The target is an ABM domain-containing protein from Rhodopseudomonas: METDQARAIHLKLRCRGPDGQDLIDYLREAAPFYQELPGVTIRLLRNVERPGEFVEIVEYATREAFDADQIRIAEDQQMLKLLGRWRALLTDPPVVEHYEDISTSIG

The starting binder is a nanobody, numbered sequentially along its chain: QVQLVESGGGLVQAGDSLRLSCAASGLTYRIFEMGWFRQAPGREREFVASIYVSGGFTYGTDSVKGRFAISRDNAKNTMYLQMNSLKPEDTAVYYCAATAKDERGQYEAYWGQGTQVTVSS

This is the structural model for those sequences.
């Protein structure tokens, strides 16, 4: 019996410009496309002390959504084009952390 | 962990070509993506180009599109940036960077020391 575990990816980003407005503008356009894949939700957190630094959170409702997005990231031509635009907003490579959501373990 | 060493920078004339190299060593099997960033004096560092180690897909920023080409020799763990039709605004320190998994499966960033490219008009 396999557990269909929710996942999250945290992308720690350092963006060009004083407050990273270009990333906000990018995600306003791109997040709807990302979320067309069922079970994918985008959240964006900005560091209050360093406004050009963000955590982009990609939440996956199921392992299947995560696996499907890994394929899309590697092979979908529109996604590849968007990821190129996204990379151009950064001053550093993103730092990526993977999580499983174990919130049910705490009630 | 992962060490990156750039080479190939120098002083050239506008319109010339240069090829930058970035040799990776250490735990290179953990590298997911390699790329180039550049920083001109008084400016923020900016992304130039990157390449996935698996599959070889590449990204490049608009300002260098059609002029710069990134490639990788997997056997040598070396990434290249072929820079053609160089312009004075390409003058910068060019940094090799890599994203690689640590022993816990998290992606970390690694940087080279940089190589100077100067394009005179």
């Amino acid at each position: 019996m396999e557990t269909d575990q929710a996942r999250a990816i945290h992308l720690k980003l350092r963006c060009r410009g004083p407050d990273g407005q270009d990333l906000i503008d990018y995600l306003r356009e791109a997040a709807p496309f990302y979320q067309e894949l069922p079970g994918v939700t985008i959240r964006l957190l900005r560091n209050v002390e360093r406004p050009g630094e963000f955590v982009e959170i990609v939440e996956y409702a199921t392992r299947e959504a995560f696996d499907a997005d890994q394929i899309r990231i590697a092979e979908d031509q529109q996604m590849l084009k968007l990821l190129g635009r996204w990379r151009a907003l950064l001053t550093d490579p993103p730092v990526v952390e993977h999580y499983e959501d174990i919130s049910t373990s705490i009630g | 962990q992962v060490q990156l060493v750039e080479s190939g920078g120098g002083l050239v004339q506008a319109g010339d070509s240069l090829r930058l190299s970035c040799a990776a060593s250490g735990l290179t099997y953990r590298i997911f993506e390699m790329g180039w960033f550049r920083q001109a004096p008084g400016r923020e560092r900016e992304f130039v180009a990157s390449i996935y180690v698996s599959g070889g897909f590449t990204y490049g920023t608009d300002s260098v599109k059609g002029r710069f080409a990134i490639s990788r020799d997997n056997a040598k763990n070396t990434m290249y940036l072929q820079m053609n039709s160089l312009k004075p605004e390409d003058t910068a320190v060019y940094y090799c960077a890599a994203t690689a998994k640590d022993e816990r499966g998290q992606y970390e960033a690694y940087w080279g020391q940089g190589t100077q490219v100067t394009v005179s008009s």

All structures here are computer models, and every effect on binding is predicted from them rather than measured.

What does Glu33→Arg + Tyr59→Arg do to the starting binder? Predicted affinity is far lower. Binder Glu33 forms a salt bridge with target Arg87, while Tyr59 hydrogen-bonds to that arginine and rests against it, Leu83 and Gly84. The mutant has no reliable placement, plausibly because the new positive charges repel Arg87. The start remains the running best.

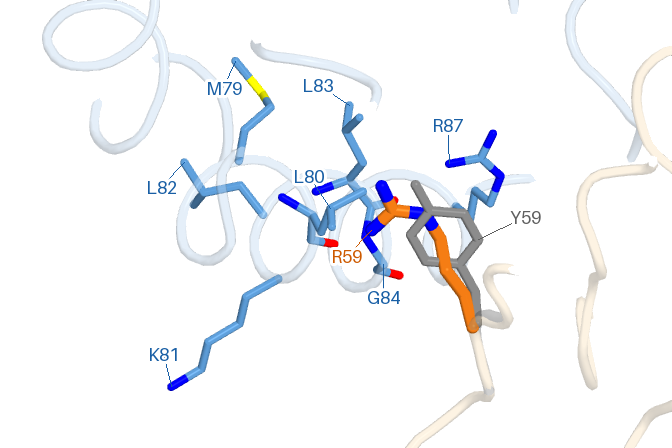
Tyr59→Arg is laid onto the earlier pose near target Leu83, Gly84 and Arg87, with the old side chain gray, the new one orange and target residues blue. Dashes in these pictures mark polar contacts in a single prediction; only those that persist from model to model count as bonds in the text.

How does Thr99→Ser + Tyr107→Arg in CDR3 compare? Predicted affinity is about the same, and neither mutation is kept. Binder Thr99 only grazes target Pro93 and Pro94, and serine still brushes Pro94. Arg107 lies against target Val96 as the tyrosine does, so this contact does not seem to require a ring.

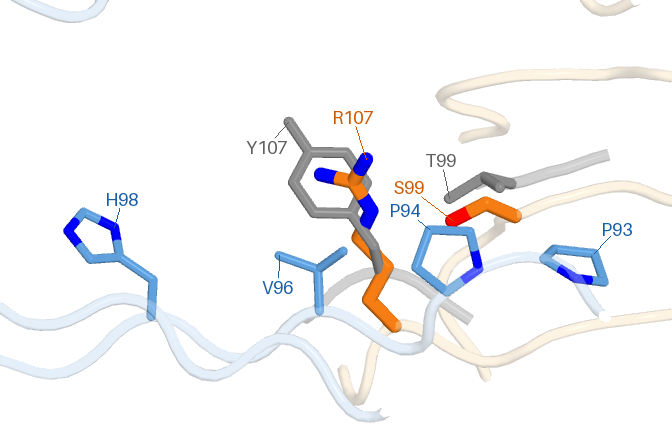
Tyr107→Arg and Thr99→Ser are shown with target Pro93, Pro94, Val96 and His98.

What happens with Phe57→Ile + Tyr107→Arg? This design comes out behind in the prediction. In CDR2, Phe57 rests on target Leu80, which the smaller isoleucine hardly reaches, and Arg107 now only skims target Val96. The binder shifts: its Thr58 meets Leu80, but Tyr59 stops packing against target Gly84 and Arg87, and Ala97 leaves target Pro93.

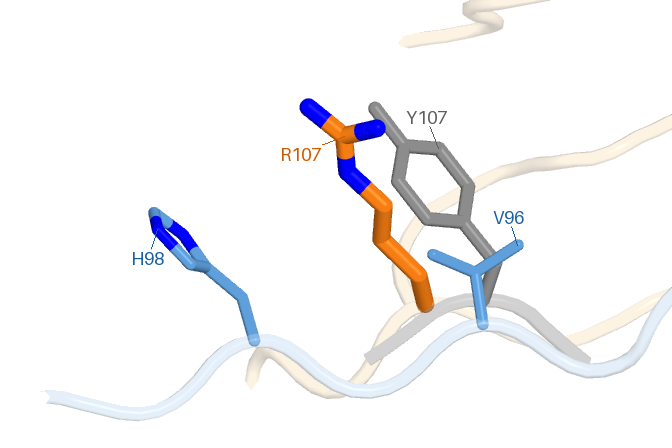
Tyr107→Arg is shown beside target Val96 and His98.

Where does Ser50→Gln + Phe57→Tyr lead? The modelled interface deteriorates sharply, with no dependable pose to inspect. Binder Ser50 sits at the fringe of target Arg87, where glutamine may be too long, and Tyr57 adds a hydroxyl to a ring that rests on nonpolar target Leu80. Either could be responsible.

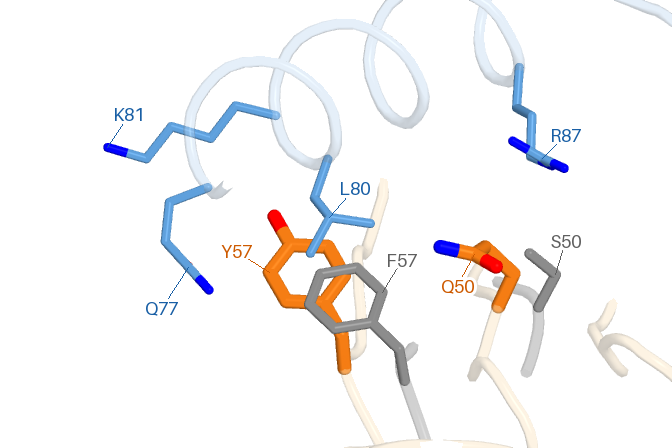
Phe57→Tyr and Ser50→Gln are shown with target Gln77, Leu80, Lys81 and Arg87.

What is the effect of Tyr52→His + Thr99→Tyr? The pair is predicted to impair binding. Binder Tyr52 lies against target Arg87 and hydrogen-bonds to it, whereas histidine contacts target Ala74 and Leu80 instead. Tyr99 makes fuller contact with target Pro93 than threonine does, but the new contacts bring no net benefit.

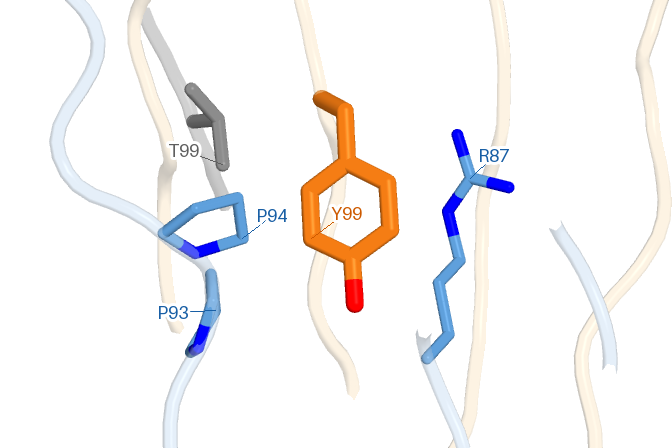
Thr99→Tyr is shown near target Arg87, Pro93 and Pro94.

How does the binder respond to Glu33→Tyr + Tyr59→Asp? It is predicted to bind far more weakly, and the model cannot place it with confidence. Tyrosine at 33 cannot form the salt bridge to target Arg87, and aspartate at 59 lacks the ring that covers target Leu83 and Gly84. Moving the negative charge is apparently no substitute for the original arrangement.

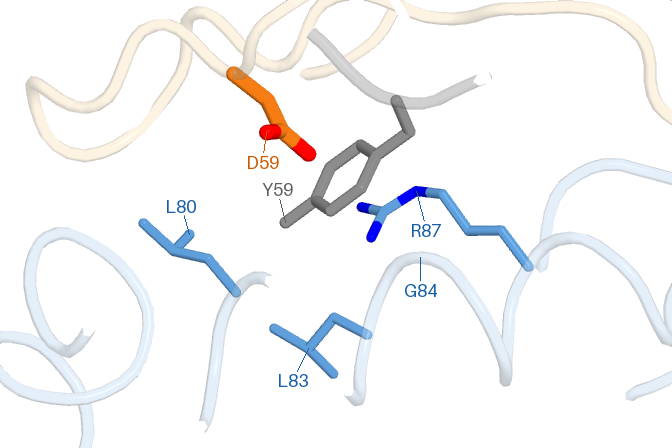
Tyr59→Asp is laid onto the earlier pose beside target Leu80, Leu83, Gly84 and Arg87.

What comes of Ala97→Asp + Tyr107→Phe? The prediction is essentially level, so the start stays the running best. Binder Asp97 retains alanine's contact with target Pro93 and adds a salt bridge to Arg87. Phe107 trades packing against target Val96 for a backbone hydrogen bond with His98. The pose shifts, and losses may cancel the gains: binder Arg45 no longer hydrogen-bonds to target Thr91, and Ala109 leaves Pro93.

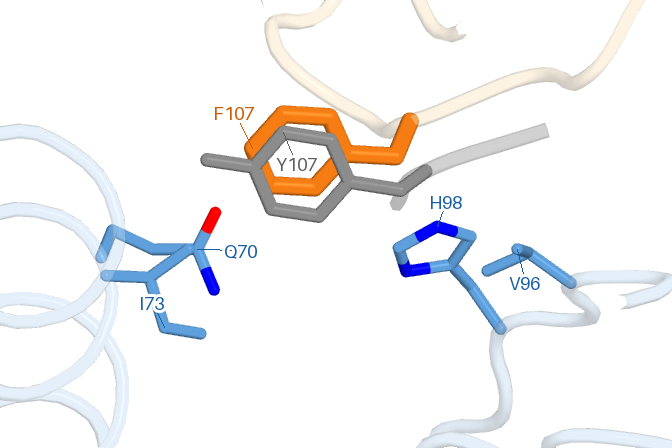
Tyr107→Phe is shown with the old binder laid onto the new pose, near target Gln70, Ile73, Val96 and His98.

What follows from Glu33→Asp + Gln106→His? Predicted affinity is lower. The shorter Asp33 still pairs with target Arg87, although binder Tyr59 no longer lies against that arginine. In CDR3, Gln106 grazes target Glu97, while histidine grazes Val96 and His98 instead. The two effects cannot be separated here.

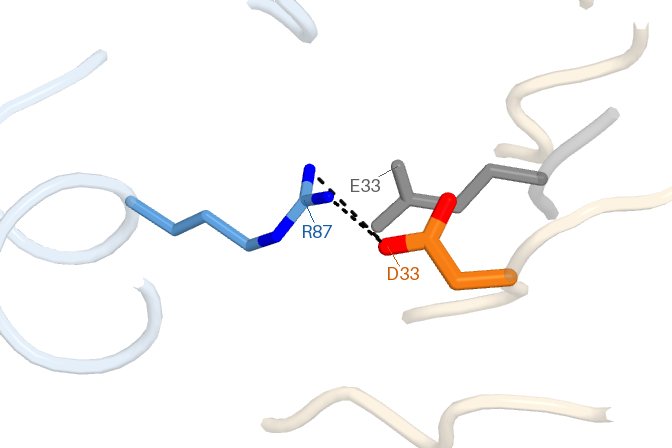
Glu33→Asp is shown with target Arg87.

How does Glu33→Asp + Tyr107→Gly fare? It comes out ahead in the prediction and becomes the running best. Asp33 again holds the salt bridge while Tyr59 loses its packing against target Arg87. Gly107 gives up tyrosine's side-chain contact with target Val96 and forms a hydrogen bond between the two backbones. Removing the ring may let CDR3 settle along this target strand. Binder Glu44 also gains contact with target Thr91, and Tyr52 with Leu80.

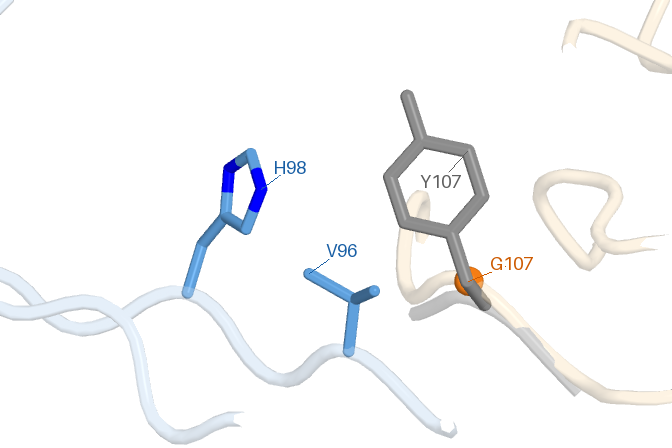
Tyr107→Gly is shown beside target Val96 and His98.

What does Tyr59→Ser + Gly107→Leu do on this background? Predicted binding hardly changes, and the pair is not kept. Leu107 preserves the backbone bond to target Val96 and adds nonpolar contact with it. Ser59 scarcely reaches target Gly84, where tyrosine rests, and binder Phe57 and Ala97 lose target Leu80 and Pro93 respectively. A gain on the strand may be offsetting losses elsewhere.

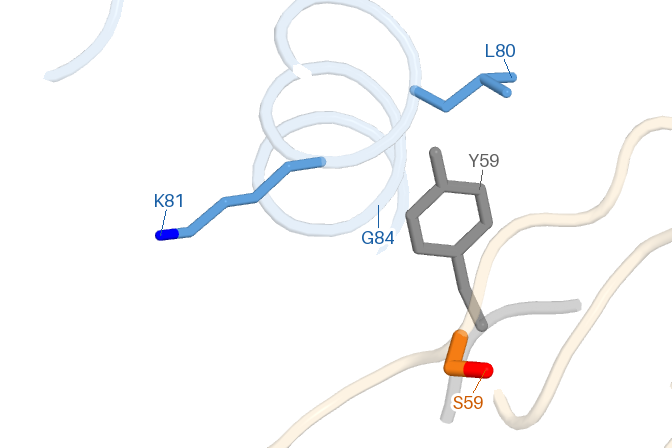
Tyr59→Ser is shown near target Leu80, Lys81 and Gly84.

What about Arg104→Ser + Gln106→Asn? The modelled interface improves, and both mutations enter the running best. Binder Arg104 has no consistent partner, while serine lightly touches target His98. Asn106 keeps glutamine's hydrogen bond to the His98 backbone but loses its contact with target Glu97. These contacts do not explain the gain, though shorter side chains may be easier to accommodate along the strand.

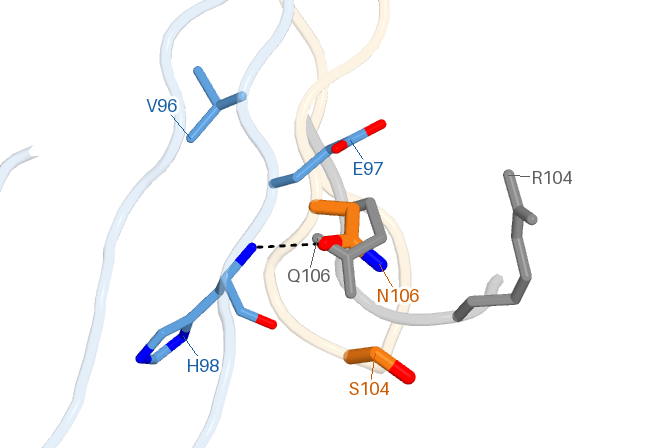
Gln106→Asn and Arg104→Ser are shown with target Val96, Glu97 and His98.

What results from Asp33→Glu + Gly107→Leu? This design is predicted to bind more tightly and takes over as the running best. Leu107 again combines the backbone bond with side-chain packing against target Val96. The restored Glu33 maintains the salt bridge to target Arg87, while binder Tyr52 and Tyr59 settle back against that arginine and Tyr59 regains target Leu83. Glutamate's extra length may hold Arg87 where the rings can reach it.

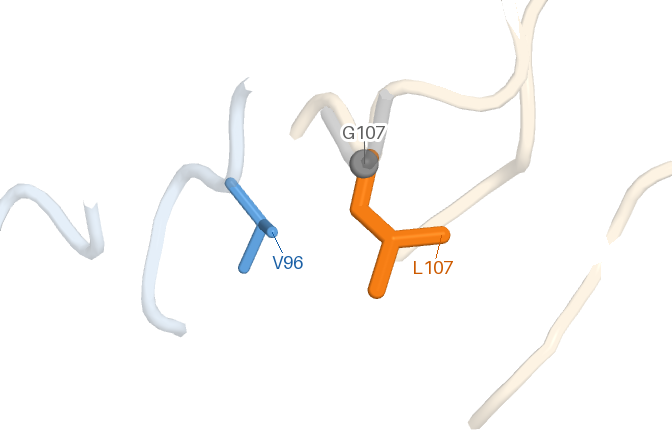
Gly107→Leu is shown with target Val96.

How does Tyr59→Trp + Leu107→Phe compare? Predicted affinity stays about where it is, leaving the running best unchanged. Trp59 covers target Leu83, Gly84 and Arg87 as tyrosine does, and extends to Leu80, hydrogen-bonding to its backbone. Binder Tyr52, however, loses its hold on Arg87. Phe107 reproduces leucine's contacts with target Val96.

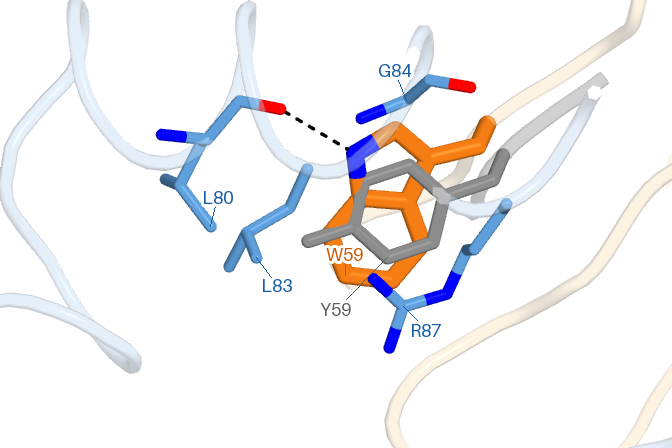
Tyr59→Trp is shown against target Leu80, Leu83, Gly84 and Arg87.

What happens with Ala97→Pro + Leu107→Phe? It falls far behind in the prediction. The contacts do not show why: binder Pro97 still touches target Pro93, and Phe107 keeps leucine's interactions with target Val96. Since Phe107 is tolerated in the previous design, proline is the likelier cause. It lacks a backbone NH and could distort the strand leading into CDR3.

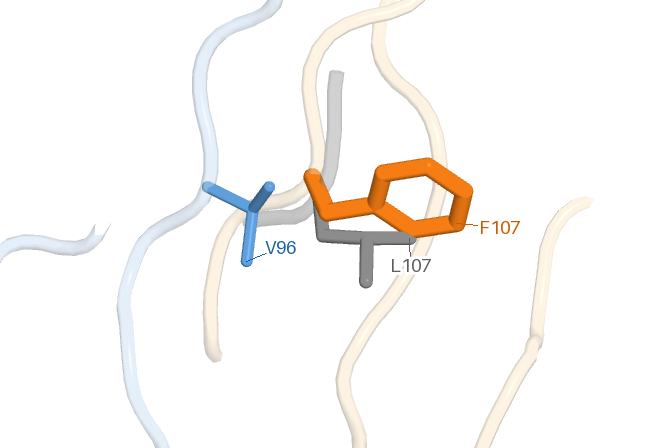
Leu107→Phe is shown beside target Val96.

Where does Phe57→Ile + Tyr59→Arg leave the binder? It is predicted to bind more weakly. Ile57 again makes only glancing contact with target Leu80, and Arg59 merely brushes Gly84, where tyrosine spans Leu83, Gly84 and Arg87. Binder Tyr52 and Thr58 pick up Leu80, but apparently cannot replace the two rings on this helix. The new positive charge near Arg87 may also be unfavorable.

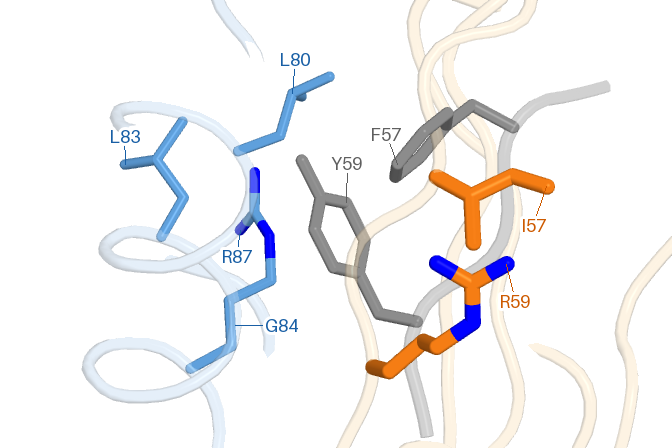
Tyr59→Arg and Phe57→Ile are shown with target Leu80, Leu83, Gly84 and Arg87.

What is the effect of Ser50→Asp + Tyr59→Asp? Predicted affinity is much lower, and no trustworthy pose emerges. Both binder positions lie near target Arg87, so acids might seem complementary. But Asp59 sacrifices the ring's cover of the helix, and extra carboxylates near binder Glu33 may repel one another and be costly to shield from water.

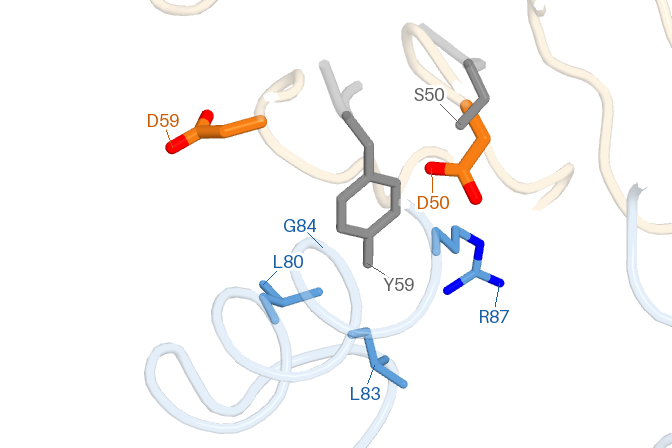
Tyr59→Asp and Ser50→Asp are shown near target Leu80, Leu83, Gly84 and Arg87.

What comes of Tyr52→Glu + Ala97→Ile? The pair is predicted to impair binding severely. Binder Glu52 replaces tyrosine's hydrogen bond and packing with a salt bridge to target Arg87, and Ile97 still contacts target Pro93. The contacts alone do not account for the drop. Glu33 already pairs with the arginine, so another acid may add little, and branched isoleucine may crowd a space that suits alanine.

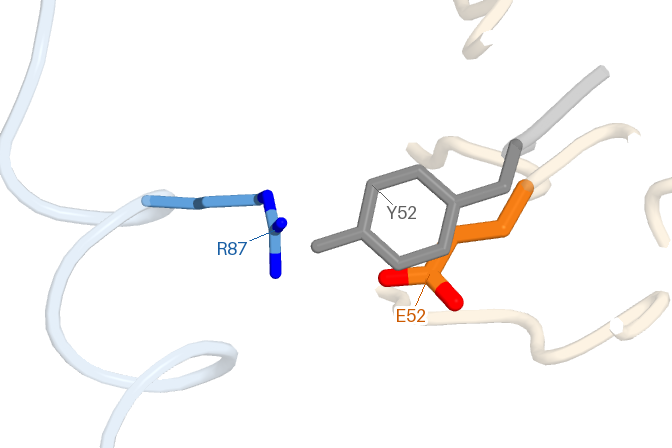
Tyr52→Glu is shown with target Arg87.

How does Ala97→Glu + Leu107→Phe fare? The modelled interface deteriorates greatly. Binder Glu97 stays against target Pro93 and forms a salt bridge with Arg87, but Tyr52 and Tyr59 stop packing against the arginine, and Tyr59 leaves target Leu83. Phe107 touches target Val96 without the backbone bond. The long acid may disturb the fit more than the shorter aspartate does in the earlier design.

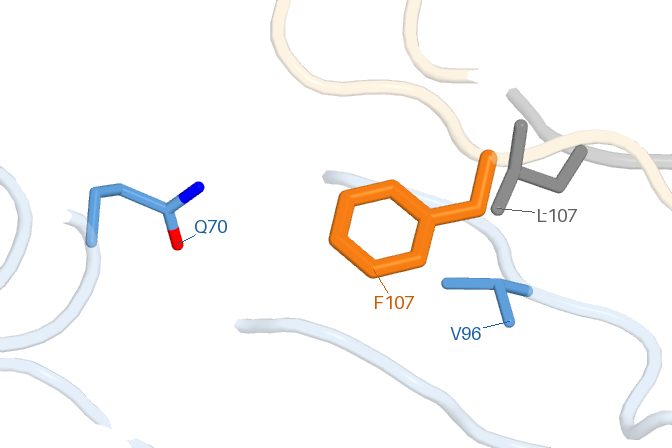
Leu107→Phe is shown near target Gln70 and Val96.

What does Tyr52→Leu + Gly55→Thr do? Predicted affinity is higher, and both mutations join the running best. Leu52 only grazes target Arg87, giving up tyrosine's hydrogen bond and packing, and binder position 55 has no lasting target contact before or after. The contacts therefore leave the gain unexplained; the shape or stability of CDR2 may be involved.

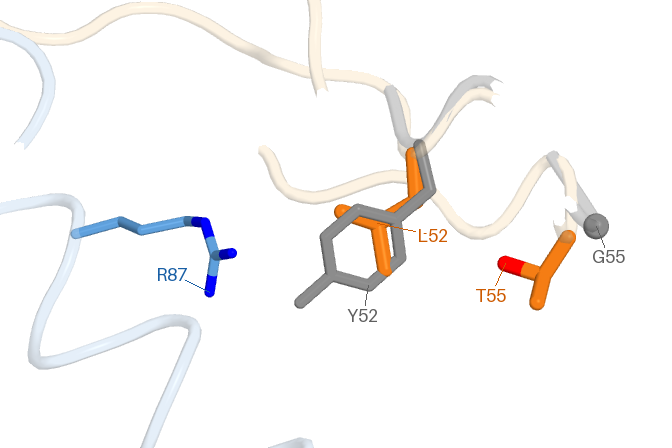
Tyr52→Leu and Gly55→Thr are shown with target Arg87.

This design is the best overall, carrying Tyr52→Leu + Gly55→Thr + Arg104→Ser + Gln106→Asn + Tyr107→Leu. It is predicted to bind far more tightly than the start, with a confidently modelled interface.

Its sequence is: QVQLVESGGGLVQAGDSLRLSCAASGLTYRIFEMGWFRQAPGREREFVASILVSTGFTYGTDSVKGRFAISRDNAKNTMYLQMNSLKPEDTAVYYCAATAKDESGNLEAYWGQGTQVTVSS

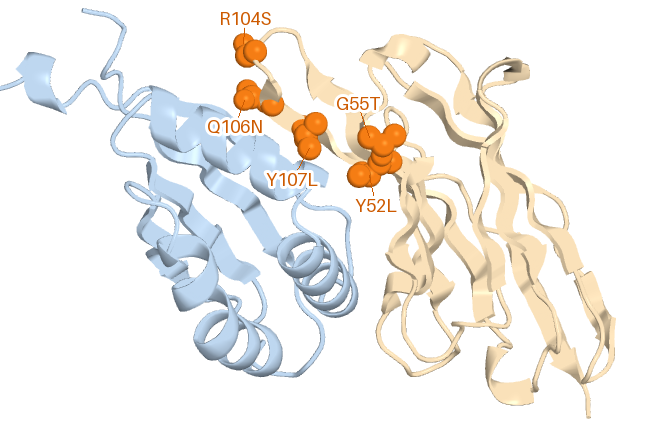
The whole final complex is shown with the target pale blue, the binder pale orange and the side chains that differ from the start as orange spheres.

On the target's helix, the predictions favor an acid at binder position 33 to pair with Arg87, with glutamate in the best design and aspartate also workable. They favor aromatic cover around it: Phe57 on target Leu80, Phe47 on Arg87 and Ala88, and Tyr59, or possibly tryptophan, across Leu83, Gly84 and Arg87. Binder position 52 needs no hydrogen bond to the arginine.

Along the target strand from Val96 to His98, they favor backbone hydrogen bonds, involving binder Gly105, Asn106 and Leu107, with leucine adding nonpolar contact to Val96 and a small serine at 104.

Target Pro93 is enclosed by binder Phe37, Ala97, Ala109 and Trp111. Nearby, binder Arg45 engages target Thr91 and Asp92, and Glu44 meets target Arg16 and Gly17. Of these binder positions, only 97 is varied here, and it is best left small.

Because the mutations come in pairs, individual blame is uncertain. Still, the predictions argue against losing the acid at 33, putting a charge at 59, replacing Phe57 or Ser50 with the residues tried, and placing proline, isoleucine or glutamate at 97. Additional salt bridges to target Arg87 bring no predicted gain in any design that makes them.